A surface that mixes exposed hydrophobic side chains, charged groups and the backbone of a strand asks a binder to cover nonpolar atoms while still giving the polar ones partners. The target here, an HK97 gp10 family phage protein, presents such a surface to a nanobody. All structures and binding effects described are computed, not measured.

Target sequence: MIKVEKTADTLFRGIDNMMAGAKEDYIKMSTVGGKELSGYSKEQVDGWDDKIKVKAGQKYIKIVHDTGVFAFVNIHDNAKFKKGDIFKAAGYNKPALNSARGNVLEGNYYIQWQGPLYMDSQRRLRG

Starting nanobody sequence: EVQLVESGGGLVQPGGSLTLSCAASGWTIKYASMAWYRQAPGKKRELVAGIGSDRSTKYMDSVKGRFTISRDNAKNSVYLQMNSLRAEDTAVYYCATAYNYDVPLSPSDYQLWGQGTLVTVSS

Predicted complex (target, then binder):
């Protein structure tokens, strides 16, 4: 996993930071023990961005990696959540609204190549 | 800061050609849809051409076969090649971006707009 420390002033830059963190995590996982990227892992890294699809709805930006939902990002402040809040998927078109897993504008959150961490993992890492 | 900057507009005779460029800064366009809109005086802003992050394209009917949209993600830029220009192509051309892999049809779906570049087609 990678800690995304950078803040952002727009959702555009915040999502760039998150997705850069996800790609970095994949590279880190693929190079454990000082191994260089293999043919398969190198192909995945070289084609990483081509597998990302982004779709803005009225409330959320959905981010899909390959065929699975990577995350949802909240577009507007509301009573419970802030603009930029990161959610895991509860379904292909449904964010898990139990809690935010970080905020792309605020930074200082952990990300994996598969998506945002579960709440228990985030809480353990913060201590 | 994030911004889009158009260039390449100017005066051209009917039947001529122009290439419009749009440079993005402050974020990467690789996940976004990019589009060219145009607006003539007294008219509504209309989609001319769009290109998705999946490289799919859309064109308005009156420009098909004459205009080509392309993108260069390494240069963080999008282009509109305009051939066989006609007087009715005279307008201010705007670059716009949406956080969508496919091209939205409504201007309200685009989150960021450039300042515009004027294209005048006249004898």

Numbering is sequential along each chain, with no antibody scheme applied. The nanobody's CDR1 loop lies against the target's helical residues Phe12, Arg13, Asp16 and Asp49, while CDR3 reaches from Phe12 to the strand spanning Ile52 to Ala56. Each candidate is made from and compared with the reference, the best design so far, initially the starting nanobody.

With Tyr99Val, predicted binding goes down sharply. The CDR3 tyrosine rests against target Phe12, Ile15, Val54 and Ile61, and its backbone hydrogen-bonds to that of Ala56. Valine is probably too short to span this patch, although the variant yields no reliable bound structure to confirm it.

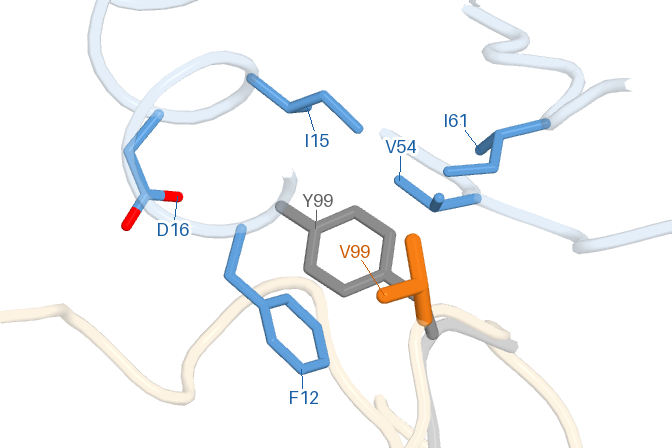
Tyr99Val near target Phe12, Ile15, Val54 and Ile61, with the old side chain gray, the new one orange and target residues blue. The close-ups each come from a single predicted structure, whose polar contacts are dashed; only those that persist from model to model count as bonds in the text.

Binding after Lys30His is predicted to be reduced. Lys30, in CDR1, forms a salt bridge with target Asp49. The new contacts are uncertain, but a shorter, mostly neutral histidine would plausibly lose that pairing.

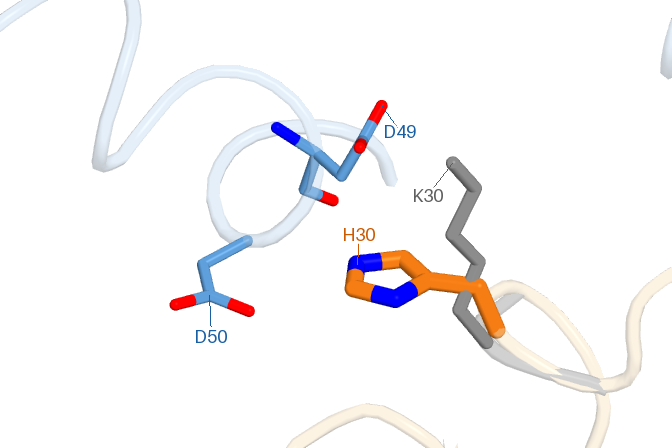
Lys30His beside target Asp49 and Asp50.

Modelled binding deteriorates greatly after Trp27Met + Tyr31Phe. In CDR1, Trp27 touches target Phe12, while Tyr31 lies against Met19, Ile52 and Val54 and hydrogen-bonds to Asp49. Losing either the indole ring or the hydroxyl could be responsible, and no dependable complex emerges.

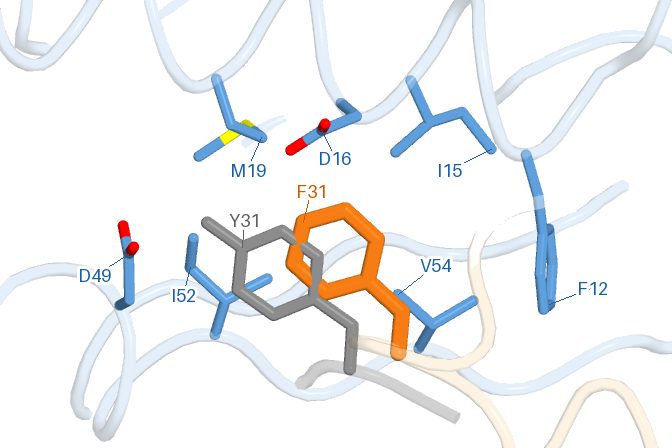
Tyr31Phe among target residues including Met19, Asp49, Ile52 and Val54.

Introducing Lys30Arg + Tyr99Ile + Asn100Tyr is expected to lower binding substantially. Arginine keeps the charge facing target Asp49, but position 99 loses its ring, and a bulky residue replaces Asn100, which only grazes the target strand. With the variant's placement unresolved, the cause cannot be assigned.

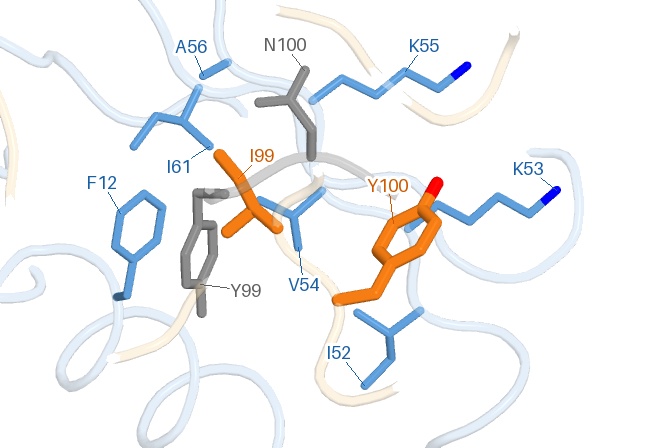
Tyr99Ile + Asn100Tyr near target Phe12, Ile61 and the stretch from Ile52 to Ala56.

The next candidate is Trp27Phe + Tyr101Ser, and predicted binding is diminished by it. In the reference, Tyr101 of CDR3 leans on target Lys53 and pairs with Val54 backbone to backbone. Both substitutions shrink side chains and may sacrifice packing, but the resulting interface is undetermined.

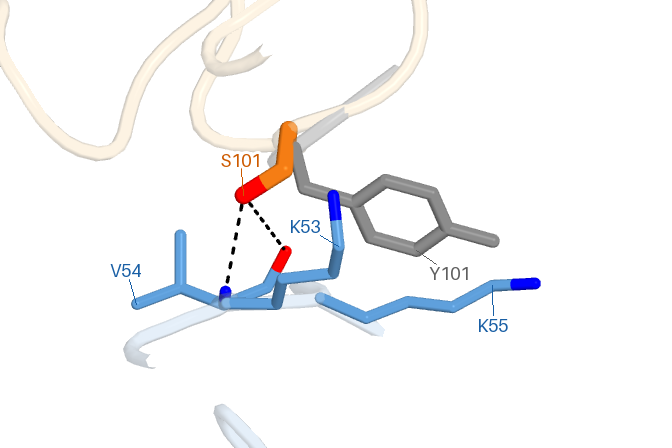
Tyr101Ser alongside target Lys53, Val54 and Lys55.

With Thr28Arg + Thr97Phe + Tyr101Asp, computed binding falls steeply. Binder Thr28 meets target Asp16, and Thr97 meets Phe12. Phenylalanine might crowd the latter contact, or aspartate might be costly to desolvate against the strand despite the nearby lysines. No trustworthy structure distinguishes these possibilities.

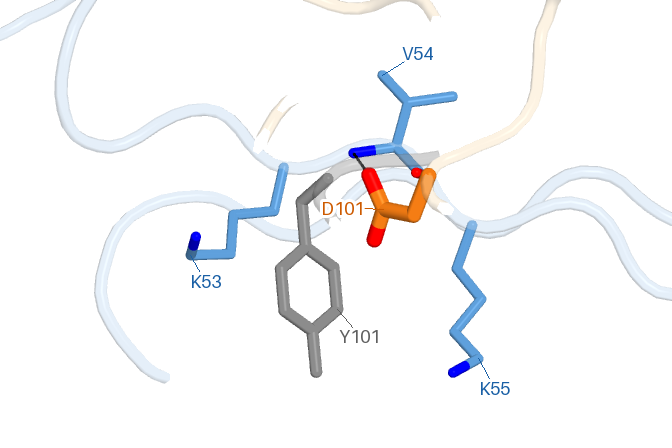
Tyr101Asp alongside target Lys53, Val54 and Lys55.

Binding after Tyr31Phe + Gln111Leu is predicted to be much reduced. The hydroxyl that bonds to target Asp49 disappears, and a CDR3 glutamine touching Phe12 becomes nonpolar. The new arrangement is unclear. Both candidates containing Tyr31Phe fare badly, which suggests a role for the hydroxyl without isolating it.

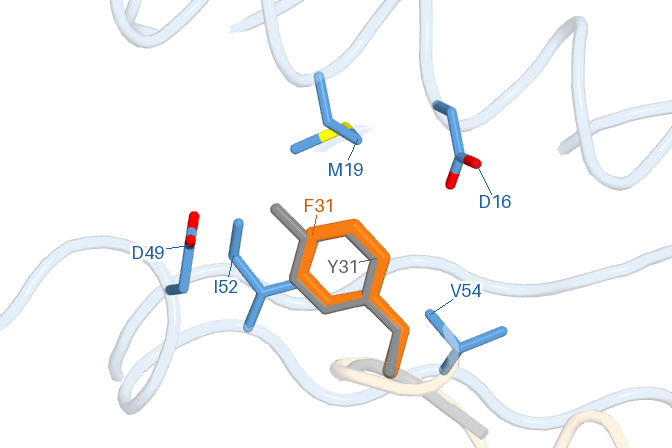
Tyr31Phe with target Asp16, Met19, Asp49, Ile52 and Val54.

Modelled binding improves greatly after Ala32Asn + Tyr101Ser + Gln111Tyr, and this candidate replaces the starting nanobody as the reference. Asn32 in CDR1 reaches target Phe12, where alanine has no steady contact, and Tyr111 keeps touching the same ring. Ser101 retains the Lys53 contact and backbone pairing while adding a hydrogen bond to the Val54 backbone, an interaction suited to a short hydroxyl-bearing side chain.

Elsewhere, binder Asp54 in CDR2 gains a salt bridge to target Lys53, Trp27 reaches Arg13, and Thr28 adds a hydrogen bond to Asp16. Binder Tyr99 gives up Ile15, Val54 and its backbone bond to Ala56. The gain belongs to the combination, especially since Tyr101Ser also appears in a weaker-ranked candidate.

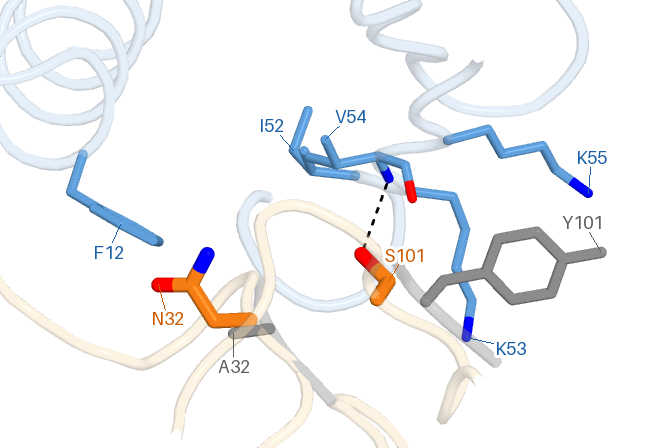
Ala32Asn + Tyr101Ser near target Phe12, Lys53 and Val54.

Introducing Lys30Met + Ser101Gln is expected to lower binding severely. Methionine cannot form the salt bridge to target Asp49, and glutamine may be too long to reproduce serine's bond to Val54. Both explanations are inferences, as the variant cannot be placed with confidence.

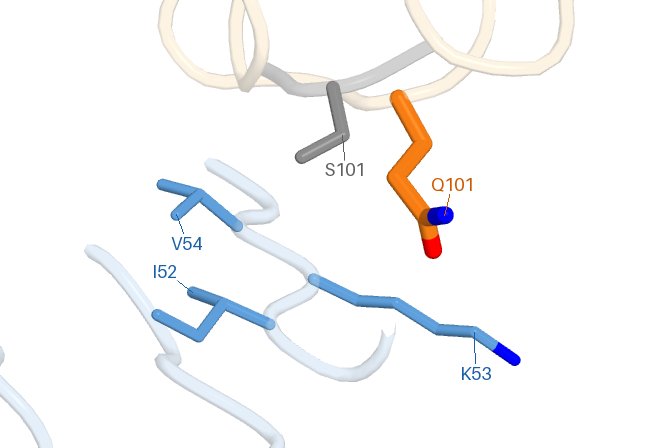
Ser101Gln beside target Ile52, Lys53 and Val54.

Here Tyr99Ile is examined alone, and predicted binding is strongly diminished. The reference tyrosine contacts target Leu11, Phe12, Ala56 and Ile61, whereas isoleucine keeps only Phe12 and Ile61. Binder Leu112 also loses Phe12, and Trp27 loses Asp16. Taken with the valine result, this suggests that hydrophobicity is insufficient without tyrosine's reach.

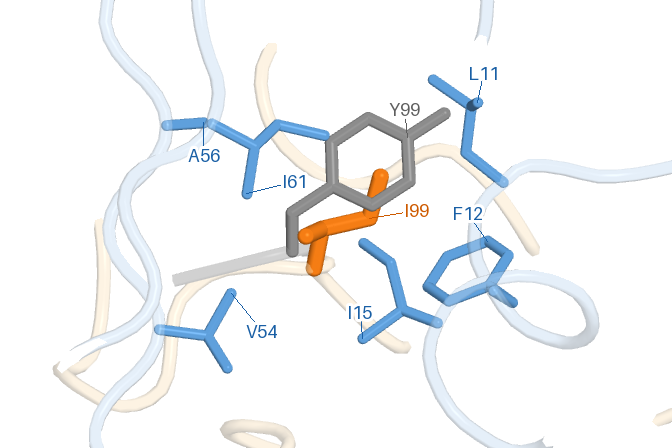
Tyr99Ile among target residues including Leu11, Phe12, Ala56 and Ile61.

With Thr28Arg + Ala98Ser, computed binding goes up, and both substitutions enter the reference. Arg28 keeps the backbone hydrogen bond and packing with target Asp16 but loses threonine's side-chain bond. Position 98 in CDR3 only brushes Phe12 before and after, and binder Asn100 loses packing against Ala56. These contacts do not explain the gain. Attraction between arginine and Asp16 is conceivable, but no salt bridge appears, and the earlier combination containing Arg28 fares poorly.

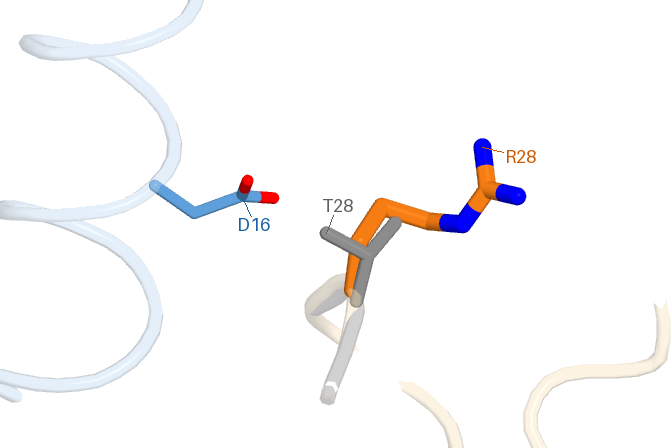
Thr28Arg beside target Asp16.

Binding after Trp27Phe is predicted to be greatly reduced. Tryptophan lies against both target Phe12 and Arg13, while phenylalanine touches only Phe12. The broader indole probably bridges these helical neighbours as a smaller ring cannot.

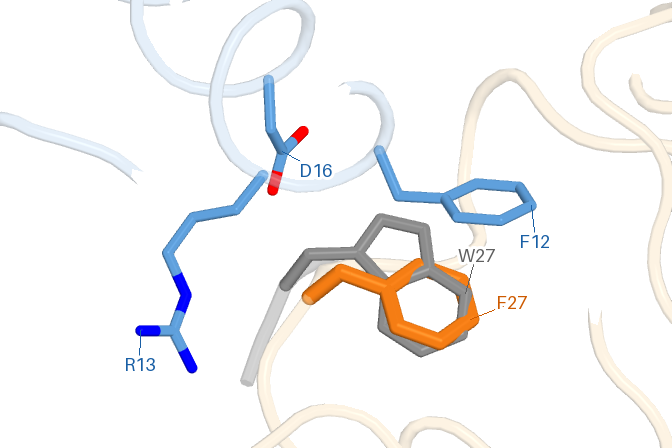
Trp27Phe near target Phe12, Arg13 and Asp16.

Modelled binding deteriorates after Trp27Phe + Asn32Tyr + Asp54Ser. Position 27 again loses target Arg13, while Tyr32 maintains contact with Phe12. Target Lys53 trades its salt bridge with binder Asp54 for a hydrogen bond to serine and also loses its bridge to Asp102. Binder Tyr99 exchanges packing against Ala56 for a backbone bond. The decline is milder than with Trp27Phe alone, so the accompanying substitutions may partly compensate.

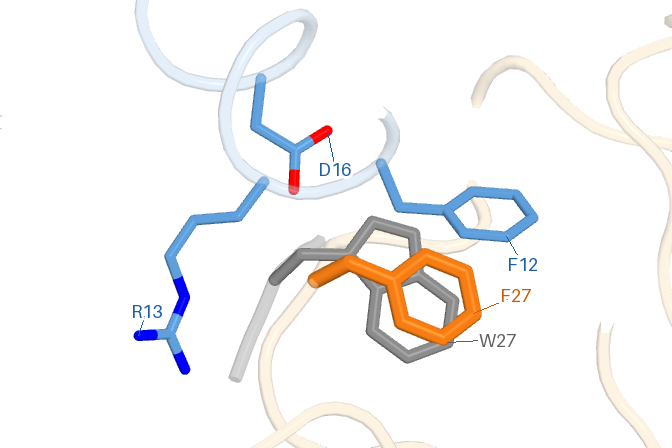
Trp27Phe with target Phe12, Arg13 and Asp16 in view.

Introducing Leu112Asn is expected to lower binding sharply. This CDR3 leucine sits against target Phe12, and a polar amide is presumably a poorer partner for the ring, though the variant's contacts remain unresolved.

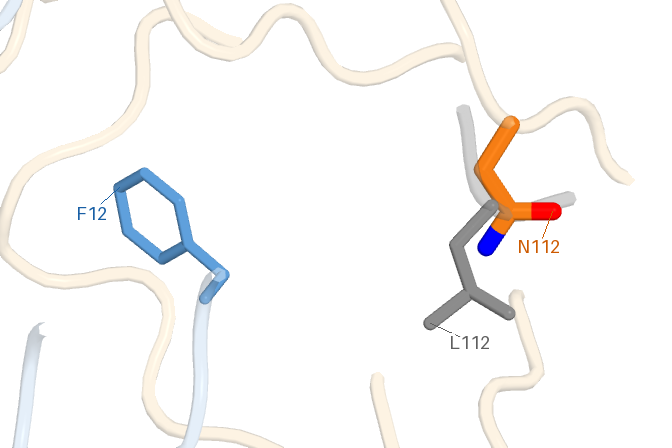
Leu112Asn beside target Phe12.

The next candidate, Tyr111Gln, restores the starting residue, and predicted binding is enhanced by it, making it the reference. Both side chains touch target Phe12, so the contacts offer no explanation. The result does suggest that the earlier gain owes more to Ala32Asn + Tyr101Ser than to Tyr111.

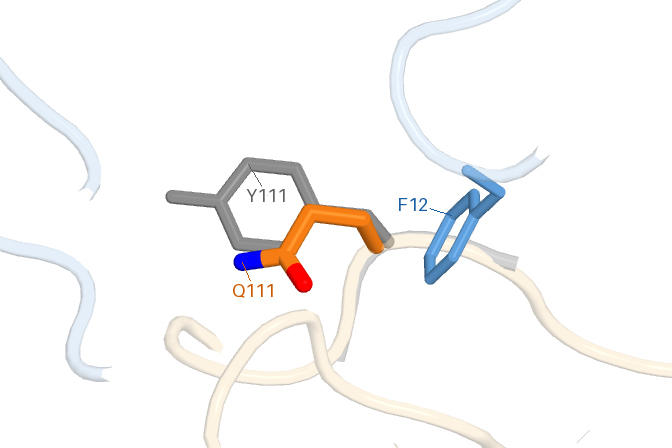
Tyr111Gln beside target Phe12.

The best design of the series carries Thr28Arg + Ala32Asn + Ala98Ser + Tyr101Ser. Its interface is confidently modelled, and its predicted binding is far better than that of the starting nanobody.

Final sequence: EVQLVESGGGLVQPGGSLTLSCAASGWRIKYNSMAWYRQAPGKKRELVAGIGSDRSTKYMDSVKGRFTISRDNAKNSVYLQMNSLRAEDTAVYYCATSYNSDVPLSPSDYQLWGQGTLVTVSS

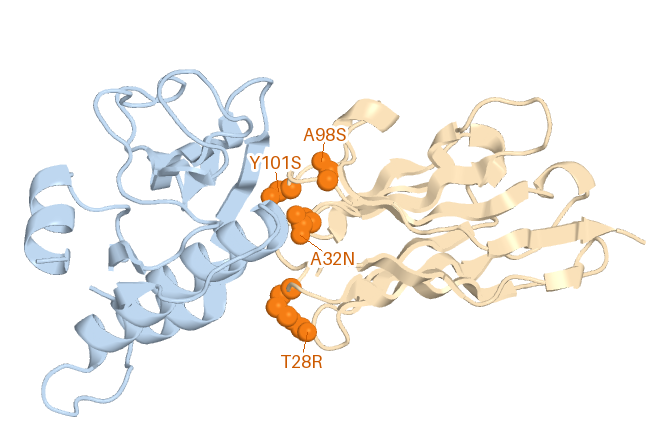
The final complex, with the target pale blue, the binder pale orange and the side chains that differ from the start as orange spheres.

The predictions favor a binder that surrounds target Phe12 and its neighbours with large aromatic and nonpolar side chains, with single substitutions supporting Trp27, Tyr99 and Leu112. Towards target Asp49, they favor a positive charge at binder position 30 and, less certainly, the hydroxyl of Tyr31. Along the strand, the preferred design pairs Ser101 with the target's Val54 backbone and sets Asp54 and Asp102 against Lys53. Arg28, Asn32, Ser98 and Ser101 are supported only in combination, while glutamine is preferred to tyrosine at 111. The changes to avoid, on these predictions, are shrinking the aromatics at 27 and 99, removing the charge at 30 and making 112 polar.